# Editing a minibinder against a PC4 domain protein

The target is a transcriptional coactivator p15 (PC4) C-terminal domain-containing protein from Planctomycetota.

Target sequence: MKPEKVFRVGSVSASVFVNTVDTENGKREIRNVNLQRRYKDGDEWKSSSSFGLGDIPQAMSALQLAFDYVAEKEAEVS

Starting binder: SKEEEIDAQVKSFRKLFGKLLKSMFKEFKKEYGDDFEEFAKKLEKSQMKQFDKKLKKFKKKLLKKLQ

The two are predicted to dock like this:
């Protein structure tokens, strides 16, 4: 599954995924955000869902960007 | 109703943000031990307060679209 949008802040990325679900009011899009940190392990770049103290400001910034994006998409409602 | 749908979206977004915050601080606490637990709790509360301000703007934007 590919993300609809990705925001990167330093080592951290916030990826926005879209799913269509059935609700009591019909079909709607549900957006989820996945937060990942990239780190180097040997010569390879890897991703992790865990964050150290130094990663938290970058993670907060990436999350805020993803939130602003999701809010704009939800306000479009089309 | 549209108002109920807006409230559901706001609740869902707040829940998502809180979940990600808790996940990050769970790993932070695991890395640095209980010495930072009080700091992490204060930071979590502060971030939720800031996020609630964004949720208020988000709700206003959605309600404005109904007009």
């Amino acid at each position: 599954m590919k993300p609809e949008k990705v925001f990167r802040v330093g080592s951290v990325s916030a990826s926005v995924f879209v799913n269509t679900v059935d609700t009591e009011n019909g079909k709607r899009e549900i957006r989820n955000v996945n937060l990942q940190r990239r780190y180097k392990d040997g010569d390879e770049w890897k991703s992790s869902s865990s964050f150290g103290l130094g990663d938290i400001p970058q993670a907060m910034s990436a999350l805020q960007l993803a939130f602003d994006y999701v809010a704009e998409k939800e306000a479009e409602v089309s | 109703s549209k108002e109920e749908e807006i409230d559901a979206q706001v609740k869902s977004f707040r829940k998502l943000f809180g979940k990600l915050l808790k996940s990050m601080f769970k790993e932070f606490k695991k890395e640095y031990g209980d010495d930072f637990e009080e700091f992490a709790k204060k930071l979590e509360k502060s971030q939720m307060k800031q996020f609630d301000k964004k949720l208020k703007k988000f709700k206003k934007k959605l309600l404005k679209k109904l007009q």

All structures here are computer models, and all binding effects are predicted from them rather than measured.

## F17M

Binder Phe17, in helix 1, becomes methionine. The starting design has no reliable placement on the target, so its contacts are unknown. Our model estimates that F17M boosts binding, and this mutant becomes the current lead. Met17 rests against target Met60 and Leu63, where a flexible hydrophobic chain probably fits better than a rigid ring.

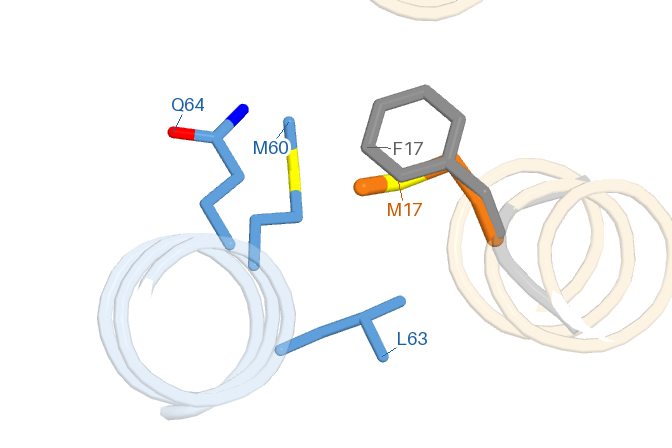
F17M near target Met60, Leu63 and Gln64, with the old binder overlaid on the new pose, the old side chain gray, the new one orange and target residues blue. Each close-up shows one of several predicted models, with close polar atoms joined by dashes; the text counts only contacts that most of the models share.

## L21F/E31L/K61A

Binder Leu21 lies against target Met60, while Glu31 and Lys61 graze target Leu53 and Ala75, respectively. In the modelled complex, L21F/E31L/K61A is an affinity-reducing change. The mutant cannot be placed reliably and is dropped. Phenylalanine may crowd target Met60, though any of the edits could be responsible.

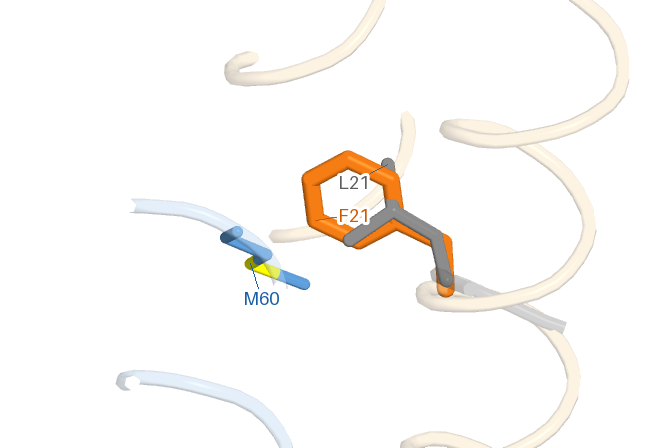
L21F beside target Met60.

## K54R

Binder Lys54, in helix 2, leans on target Phe67 and forms a salt bridge with target Asp68. Introducing K54R is predicted to lower binding, so lysine stays. No dependable pose emerges. Arginine preserves the positive charge, which suggests that lysine's slimmer shape also matters here.

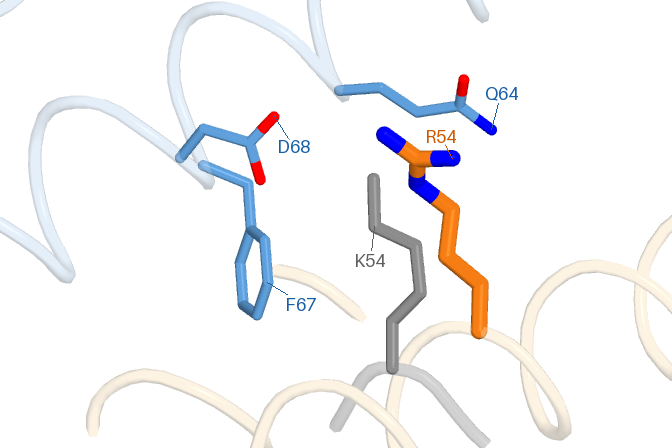
K54R with target Gln64, Phe67 and Asp68.

## E5R/Q9S/E27D

Binder Glu5 forms a salt bridge with target Arg28, Gln9 hydrogen-bonds to target Glu74, and Glu27 touches target Gly52 and Leu53. Modelled against the target, E5R/Q9S/E27D shows a large loss in affinity. Its placement is uncertain, and the current lead stands. Turning the salt bridge into a repulsion is a plausible cause, but the two shortened side chains may contribute.

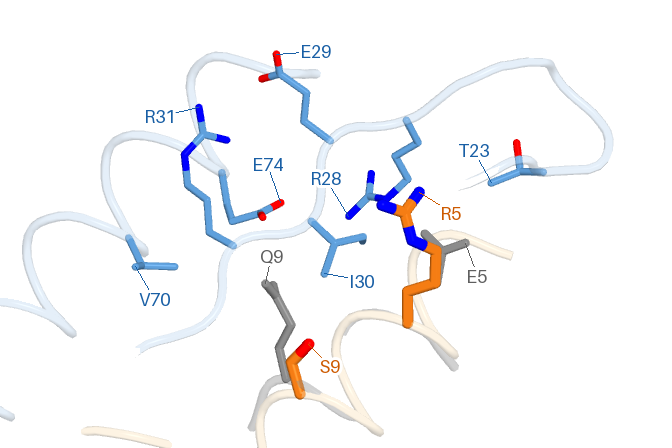
E5R and Q9S overlaid on the earlier pose, near target Arg28, Ile30 and Glu74.

## F13Y/S23F

Binder Phe13 nestles among target Val33, Leu63, Phe67 and Val70, whereas Ser23 only brushes target Phe51 and Ile56. Here is what F13Y/S23F does to this binder: it lowers predicted affinity. The mutant lacks a convincing pose and is set aside. Burying tyrosine's hydroxyl among hydrocarbons could be costly, although that effect cannot be separated from S23F.

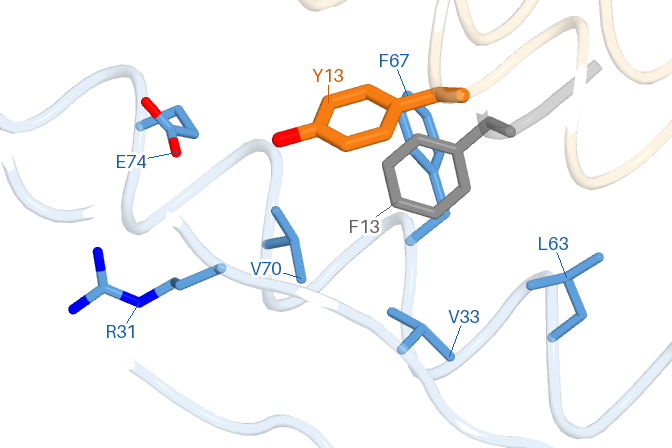
F13Y among target Val33, Leu63, Phe67 and Val70.

## M24Y

Binder Met24, in helix 1, contacts target Ile56. Our model estimates that M24Y diminishes binding, so the current lead is unchanged. There is no trustworthy pose to explain why; the ring may be hard to accommodate among its present neighbours.

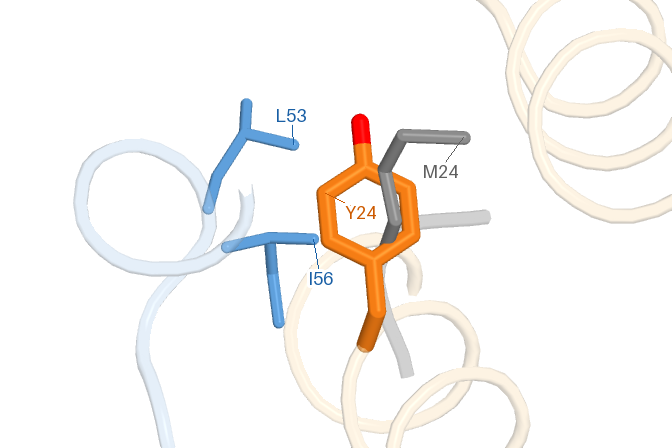
M24Y beside target Leu53 and Ile56.

## E5N/M17Y/K65T

Binder Glu5 pairs with target Arg28, Met17 meets target Met60 and Leu63, and Lys65 hydrogen-bonds to the backbone of target Ala75. For the complex, E5N/M17Y/K65T is predicted to be a strongly affinity-reducing change. It has no clear placement and is discarded. An aromatic ring at 17 may undo methionine's benefit, while the other edits remove charged groups that made polar contacts.

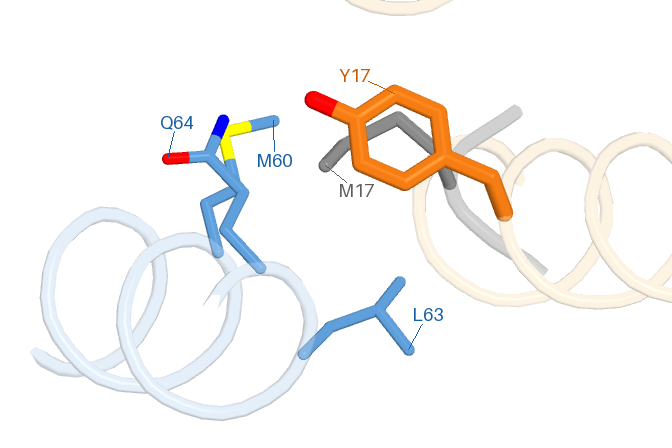
M17Y with target Met60, Leu63 and Gln64.

## Y32L/K65G

Binder Tyr32 touches target Leu53, and Lys65, near the end of helix 2, reaches target Ala75. Introducing Y32L/K65G is expected to lower binding, and neither edit is kept. The new contacts are uncertain. Glycine has no side chain to offer and tends to destabilize helices, which may account for part of the loss.

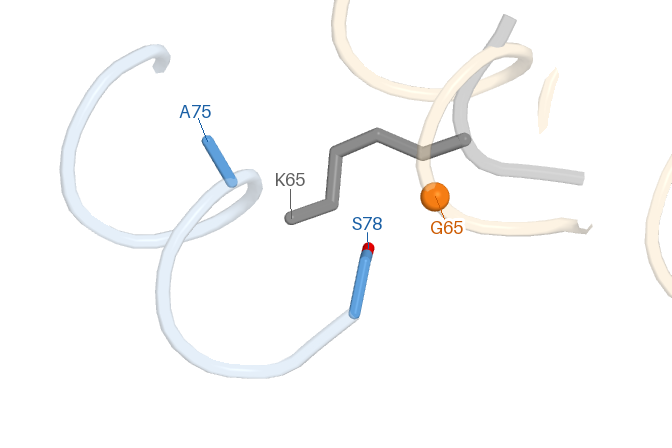
K65G near target Ala75 and Ser78.

## F13L/L62I

Binder Phe13 occupies the hydrophobic patch around target Val33 and Phe67, and Leu62 sits against target Glu74. Variant F13L/L62I gives a computed loss in affinity. It finds no reliable pose and is dropped. Both edits preserve hydrophobicity, so shape is a likely issue: leucine may underfill the ring's space, and isoleucine's branching near the backbone suits helices less well.

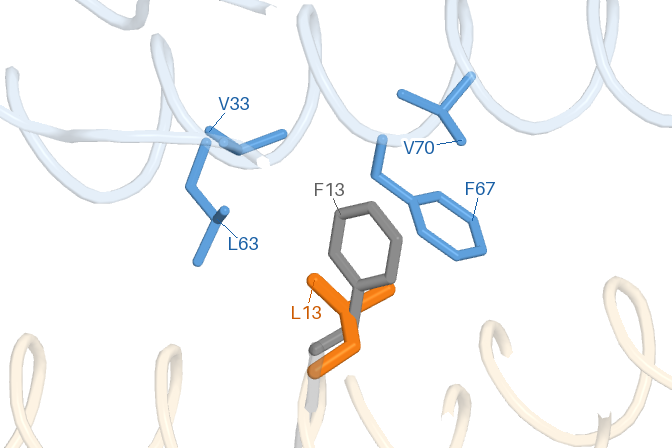
F13L overlaid on the earlier pose, among target Val33, Leu63, Phe67 and Val70.

## M24V

Binder Met24, resting on target Ile56, now becomes valine. Here is the prediction for M24V: it lowers affinity, so the current lead holds. The model cannot settle on a placement. Valine may be too short to reach the target, and it is also a poorer helix former.

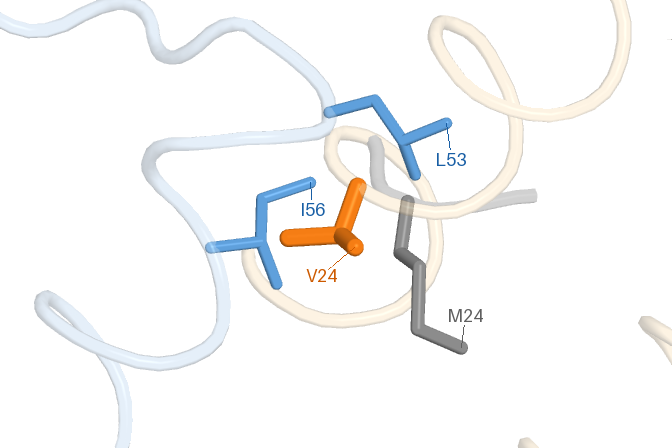
M24V overlaid on the earlier pose, beside target Leu53 and Ile56.

## M17R/E27G/F58V

Binder Met17 contacts target Met60 and Leu63, Glu27 meets target Gly52 and Leu53, and Phe58 covers target Phe67 and Ala71. Our model estimates that M17R/E27G/F58V greatly diminishes binding. No credible pose remains, and the mutant is discarded. Each edit has a possible cost: a charge in a greasy patch, a glycine within a helix, and a lost aromatic surface.

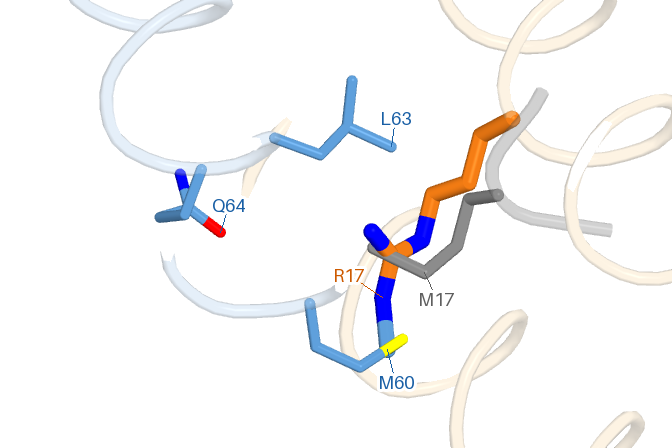
M17R with target Met60, Leu63 and Gln64.

## K2R/L16Q/L62E

Binder Lys2 sits near the similarly charged target Arg28, Leu16 touches target Val33 and Leu63, and Leu62 meets target Glu74. In the modelled complex, K2R/L16Q/L62E is an affinity-enhancing change, and it becomes the current lead.

Binder Arg2 forms a salt bridge with target Glu74, while Gln16 hydrogen-bonds to the backbone of target Val33 and still touches Leu63. Binder Phe51 gains contact with target Phe67, and binder Phe58 and Lys65 with target Glu74, though binder Leu20 leaves target Leu63. Together, the gains appear to outweigh the like charges of binder Arg2 near target Arg28 and binder Glu62 near target Glu74.

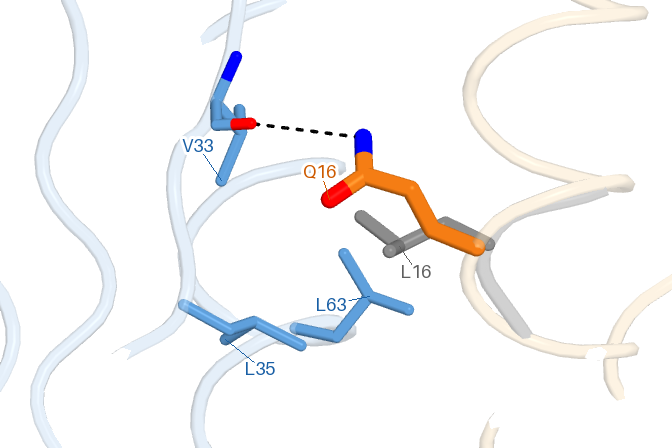
L16Q with target Val33, Leu35 and Leu63.

## F58M

Binder Phe58, in helix 2, now spans target Phe67, Ala71 and Glu74. Introducing F58M is predicted to lower binding sharply, so phenylalanine stays. This edit alone leaves the binder without a dependable pose. The swap that helped at 17 hurts here, probably because this site needs a broad, rigid ring.

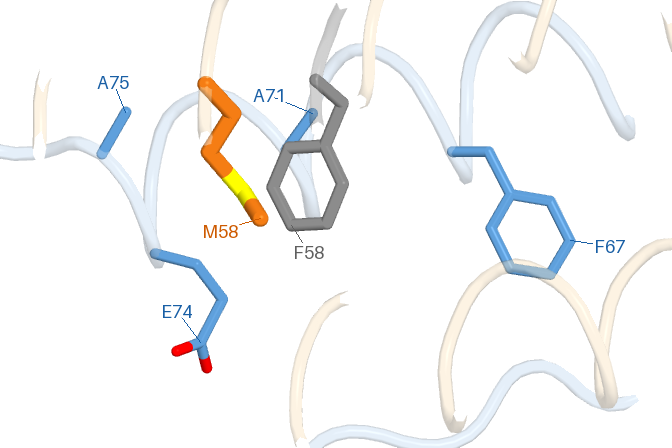
F58M with target Phe67, Ala71, Glu74 and Ala75.

## E5K/E27Y/F51L

Binder Glu5 pairs with target Arg28 and touches Ile30, Glu27 meets target Gly52 and Leu53, and the binder's Phe51 lies on target Gln64 and Phe67. Variant E5K/E27Y/F51L shows a large predicted loss in affinity. It cannot be positioned with confidence and is dropped. Charge reversal at 5 is again a suspect, again entangled with other edits.

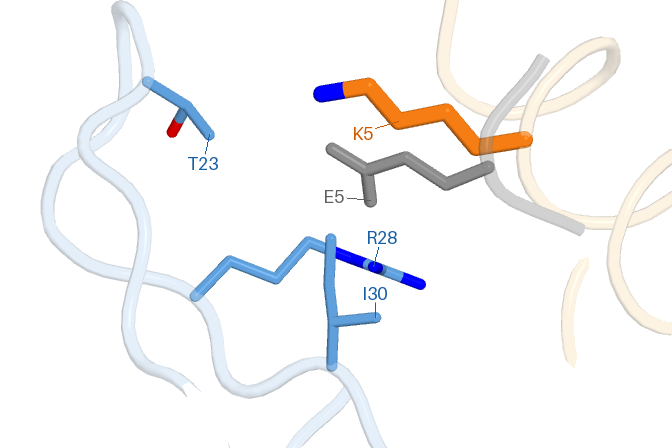
E5K near target Thr23, Arg28 and Ile30.

## L20E/E27K/E62L

Binder Leu20 is surrounded by target Leu35, Phe51, Ala59 and Met60. Binder Glu27 borders target Gly52 and Leu53, and Glu62 lies by target Glu74. Here is what L20E/E27K/E62L does in the model: it greatly lowers affinity. The pose is unresolved, and the current lead stands. Burying a carboxylate at 20 may cost far more than relieving repulsion at 62 repays, and E27K could add to the damage.

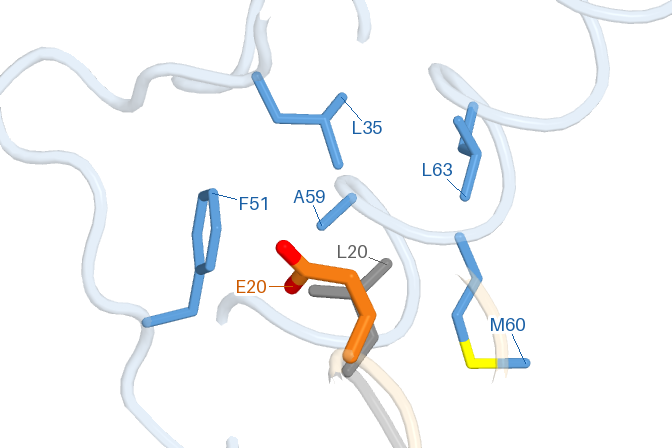
L20E overlaid on the earlier pose, among target Leu35, Phe51, Ala59 and Met60.

## S23L

Binder Ser23, in helix 1, makes only glancing contact with target Ile56. Our model estimates that S23L boosts binding, and the edit joins the current lead. Leu23 settles against target Phe51 and Ile56, although binder Glu27 loses touch with target Gly52. Leucine probably covers hydrophobic surface that the small, polar serine left open.

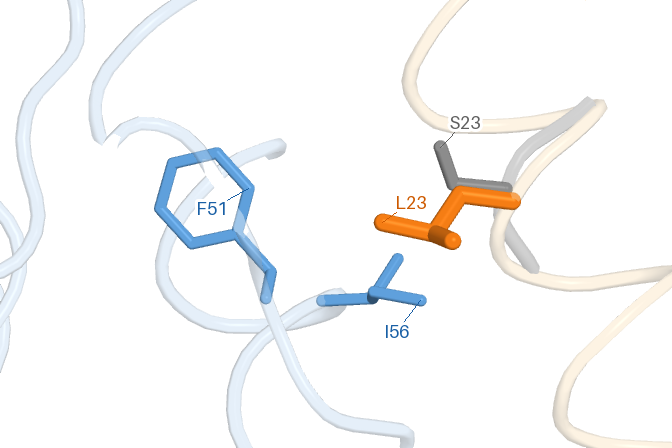
S23L beside target Phe51 and Ile56.

## M24Y/F28L

Binder Met24 contacts target Ile56, and Phe28 just skims target Leu53. For the complex, M24Y/F28L is predicted to be an affinity-enhancing change, and both edits are carried forward. Tyr24 spreads across target Leu53, Ile56 and Pro57, Leu28 sits against target Leu53, and binder Glu27 gains contact with target Ile56.

Recall that M24Y alone was unfavorable. A smaller residue one helical turn away, at 28, may make room for the ring. However, the current lead has also acquired other edits since then, including neighbouring Leu23, so F28L cannot take sole credit.

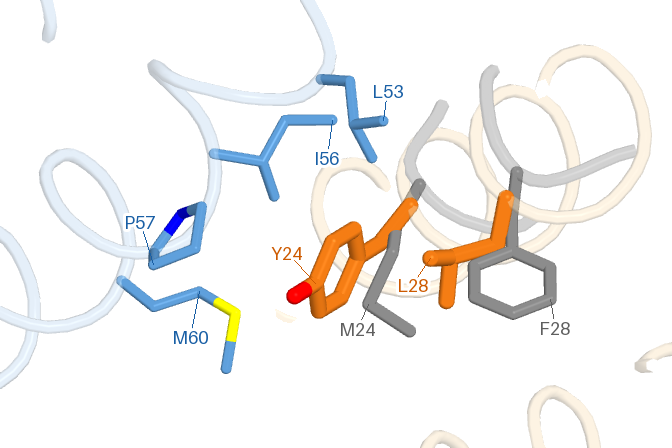
M24Y/F28L with target Leu53, Ile56, Pro57 and Met60.

## Q9I

Binder Gln9, in helix 1, hydrogen-bonds to target Glu74. Introducing Q9I is expected to raise binding, making this mutant the current lead. Ile9 trades the hydrogen bond for packing against the same residue. Binder Arg2 loosens its contact with target Arg28 and gains target Val77 and a hydrogen bond to Glu74's backbone. Binder Phe13 reaches target Ala66, and Glu62 no longer crowds the like charge of target Glu74. The benefit may come from this wider adjustment.

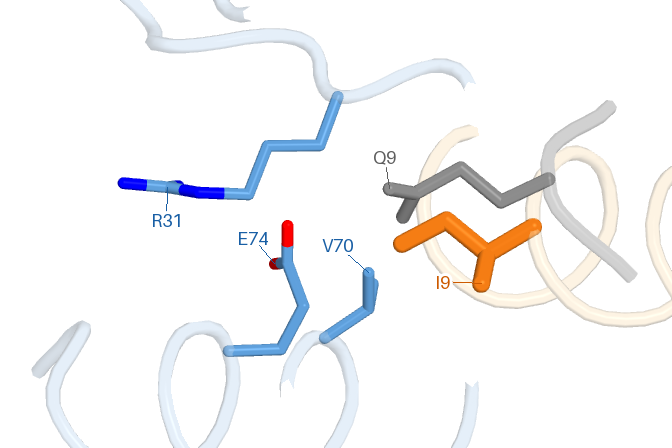
Q9I near target Arg31, Val70 and Glu74.

## E27D

Binder Glu27 now rests on target Leu53 and Ile56. Variant E27D gives a computed loss in affinity, so glutamate stays. Asp27 keeps target Leu53 but loses Ile56. Because the charge is unchanged, glutamate's extra methylene probably supplies useful reach.

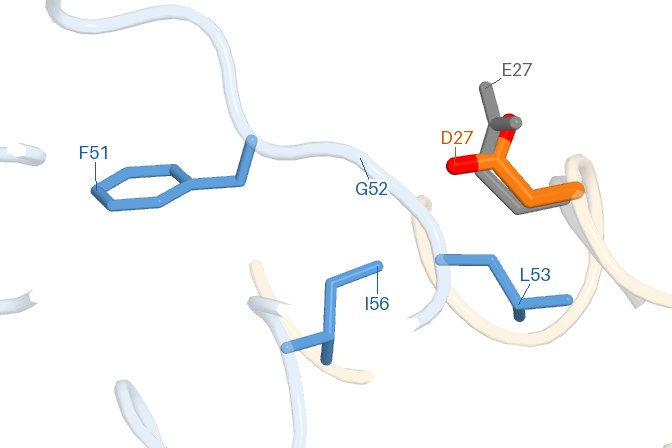
E27D with target Phe51, Gly52, Leu53 and Ile56.

## The final design and what this target wants

The best design carries K2R/Q9I/L16Q/F17M/S23L/M24Y/F28L/L62E. It has a confidently modelled interface and is predicted to bind far better than the start.

Final binder: SREEEIDAIVKSFRKQMGKLLKLYFKELKKEYGDDFEEFAKKLEKSQMKQFDKKLKKFKKKELKKLQ

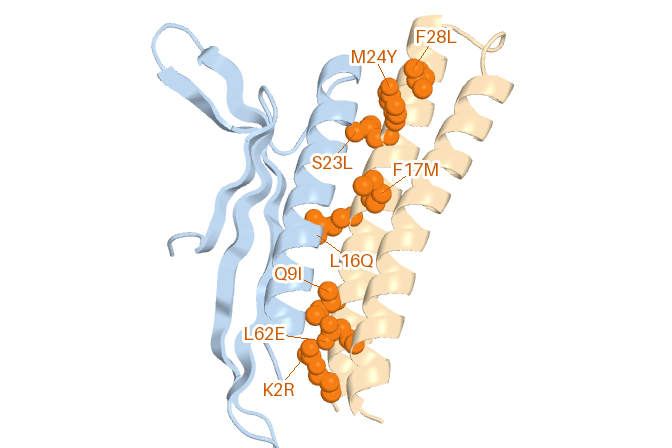
The final complex, with the target pale blue, the binder pale orange and side chains that differ from the start as orange spheres.

The predictions favor a hydrophobic stripe along binder helix 1, with shapes matched to each site. Phe13 fills the patch around target Val33 and Phe67, while flexible Met17, Leu20 and Leu21 gather around target Met60. Binder Leu23, Tyr24 paired with Leu28, and the long side chain of Glu27 extend coverage over target Phe51, Leu53, Ile56 and Pro57. On helix 2, binder Phe51, Leu55 and Phe58 meet target Phe67, with the clearest evidence for a ring at 58.

Around this core, the favored design pairs opposite charges: binder Arg2 with target Glu74, Glu5 with target Arg28, and Lys54 with target Asp68. Binder Lys65 bonds to the target backbone, while position 9 does better with isoleucine than with hydrogen-bonding glutamine.

Single edits argue against phenylalanine at binder position 17, valine at 24, aspartate at 27, arginine at 54 and methionine at 58. Less directly, combined edits warn against charges at 17 or 20, a positive residue at 5, and replacing Phe13. The predictions also favor judging each side chain with its neighbours, since tyrosine at 24 hurts in one setting and belongs to an improvement in another.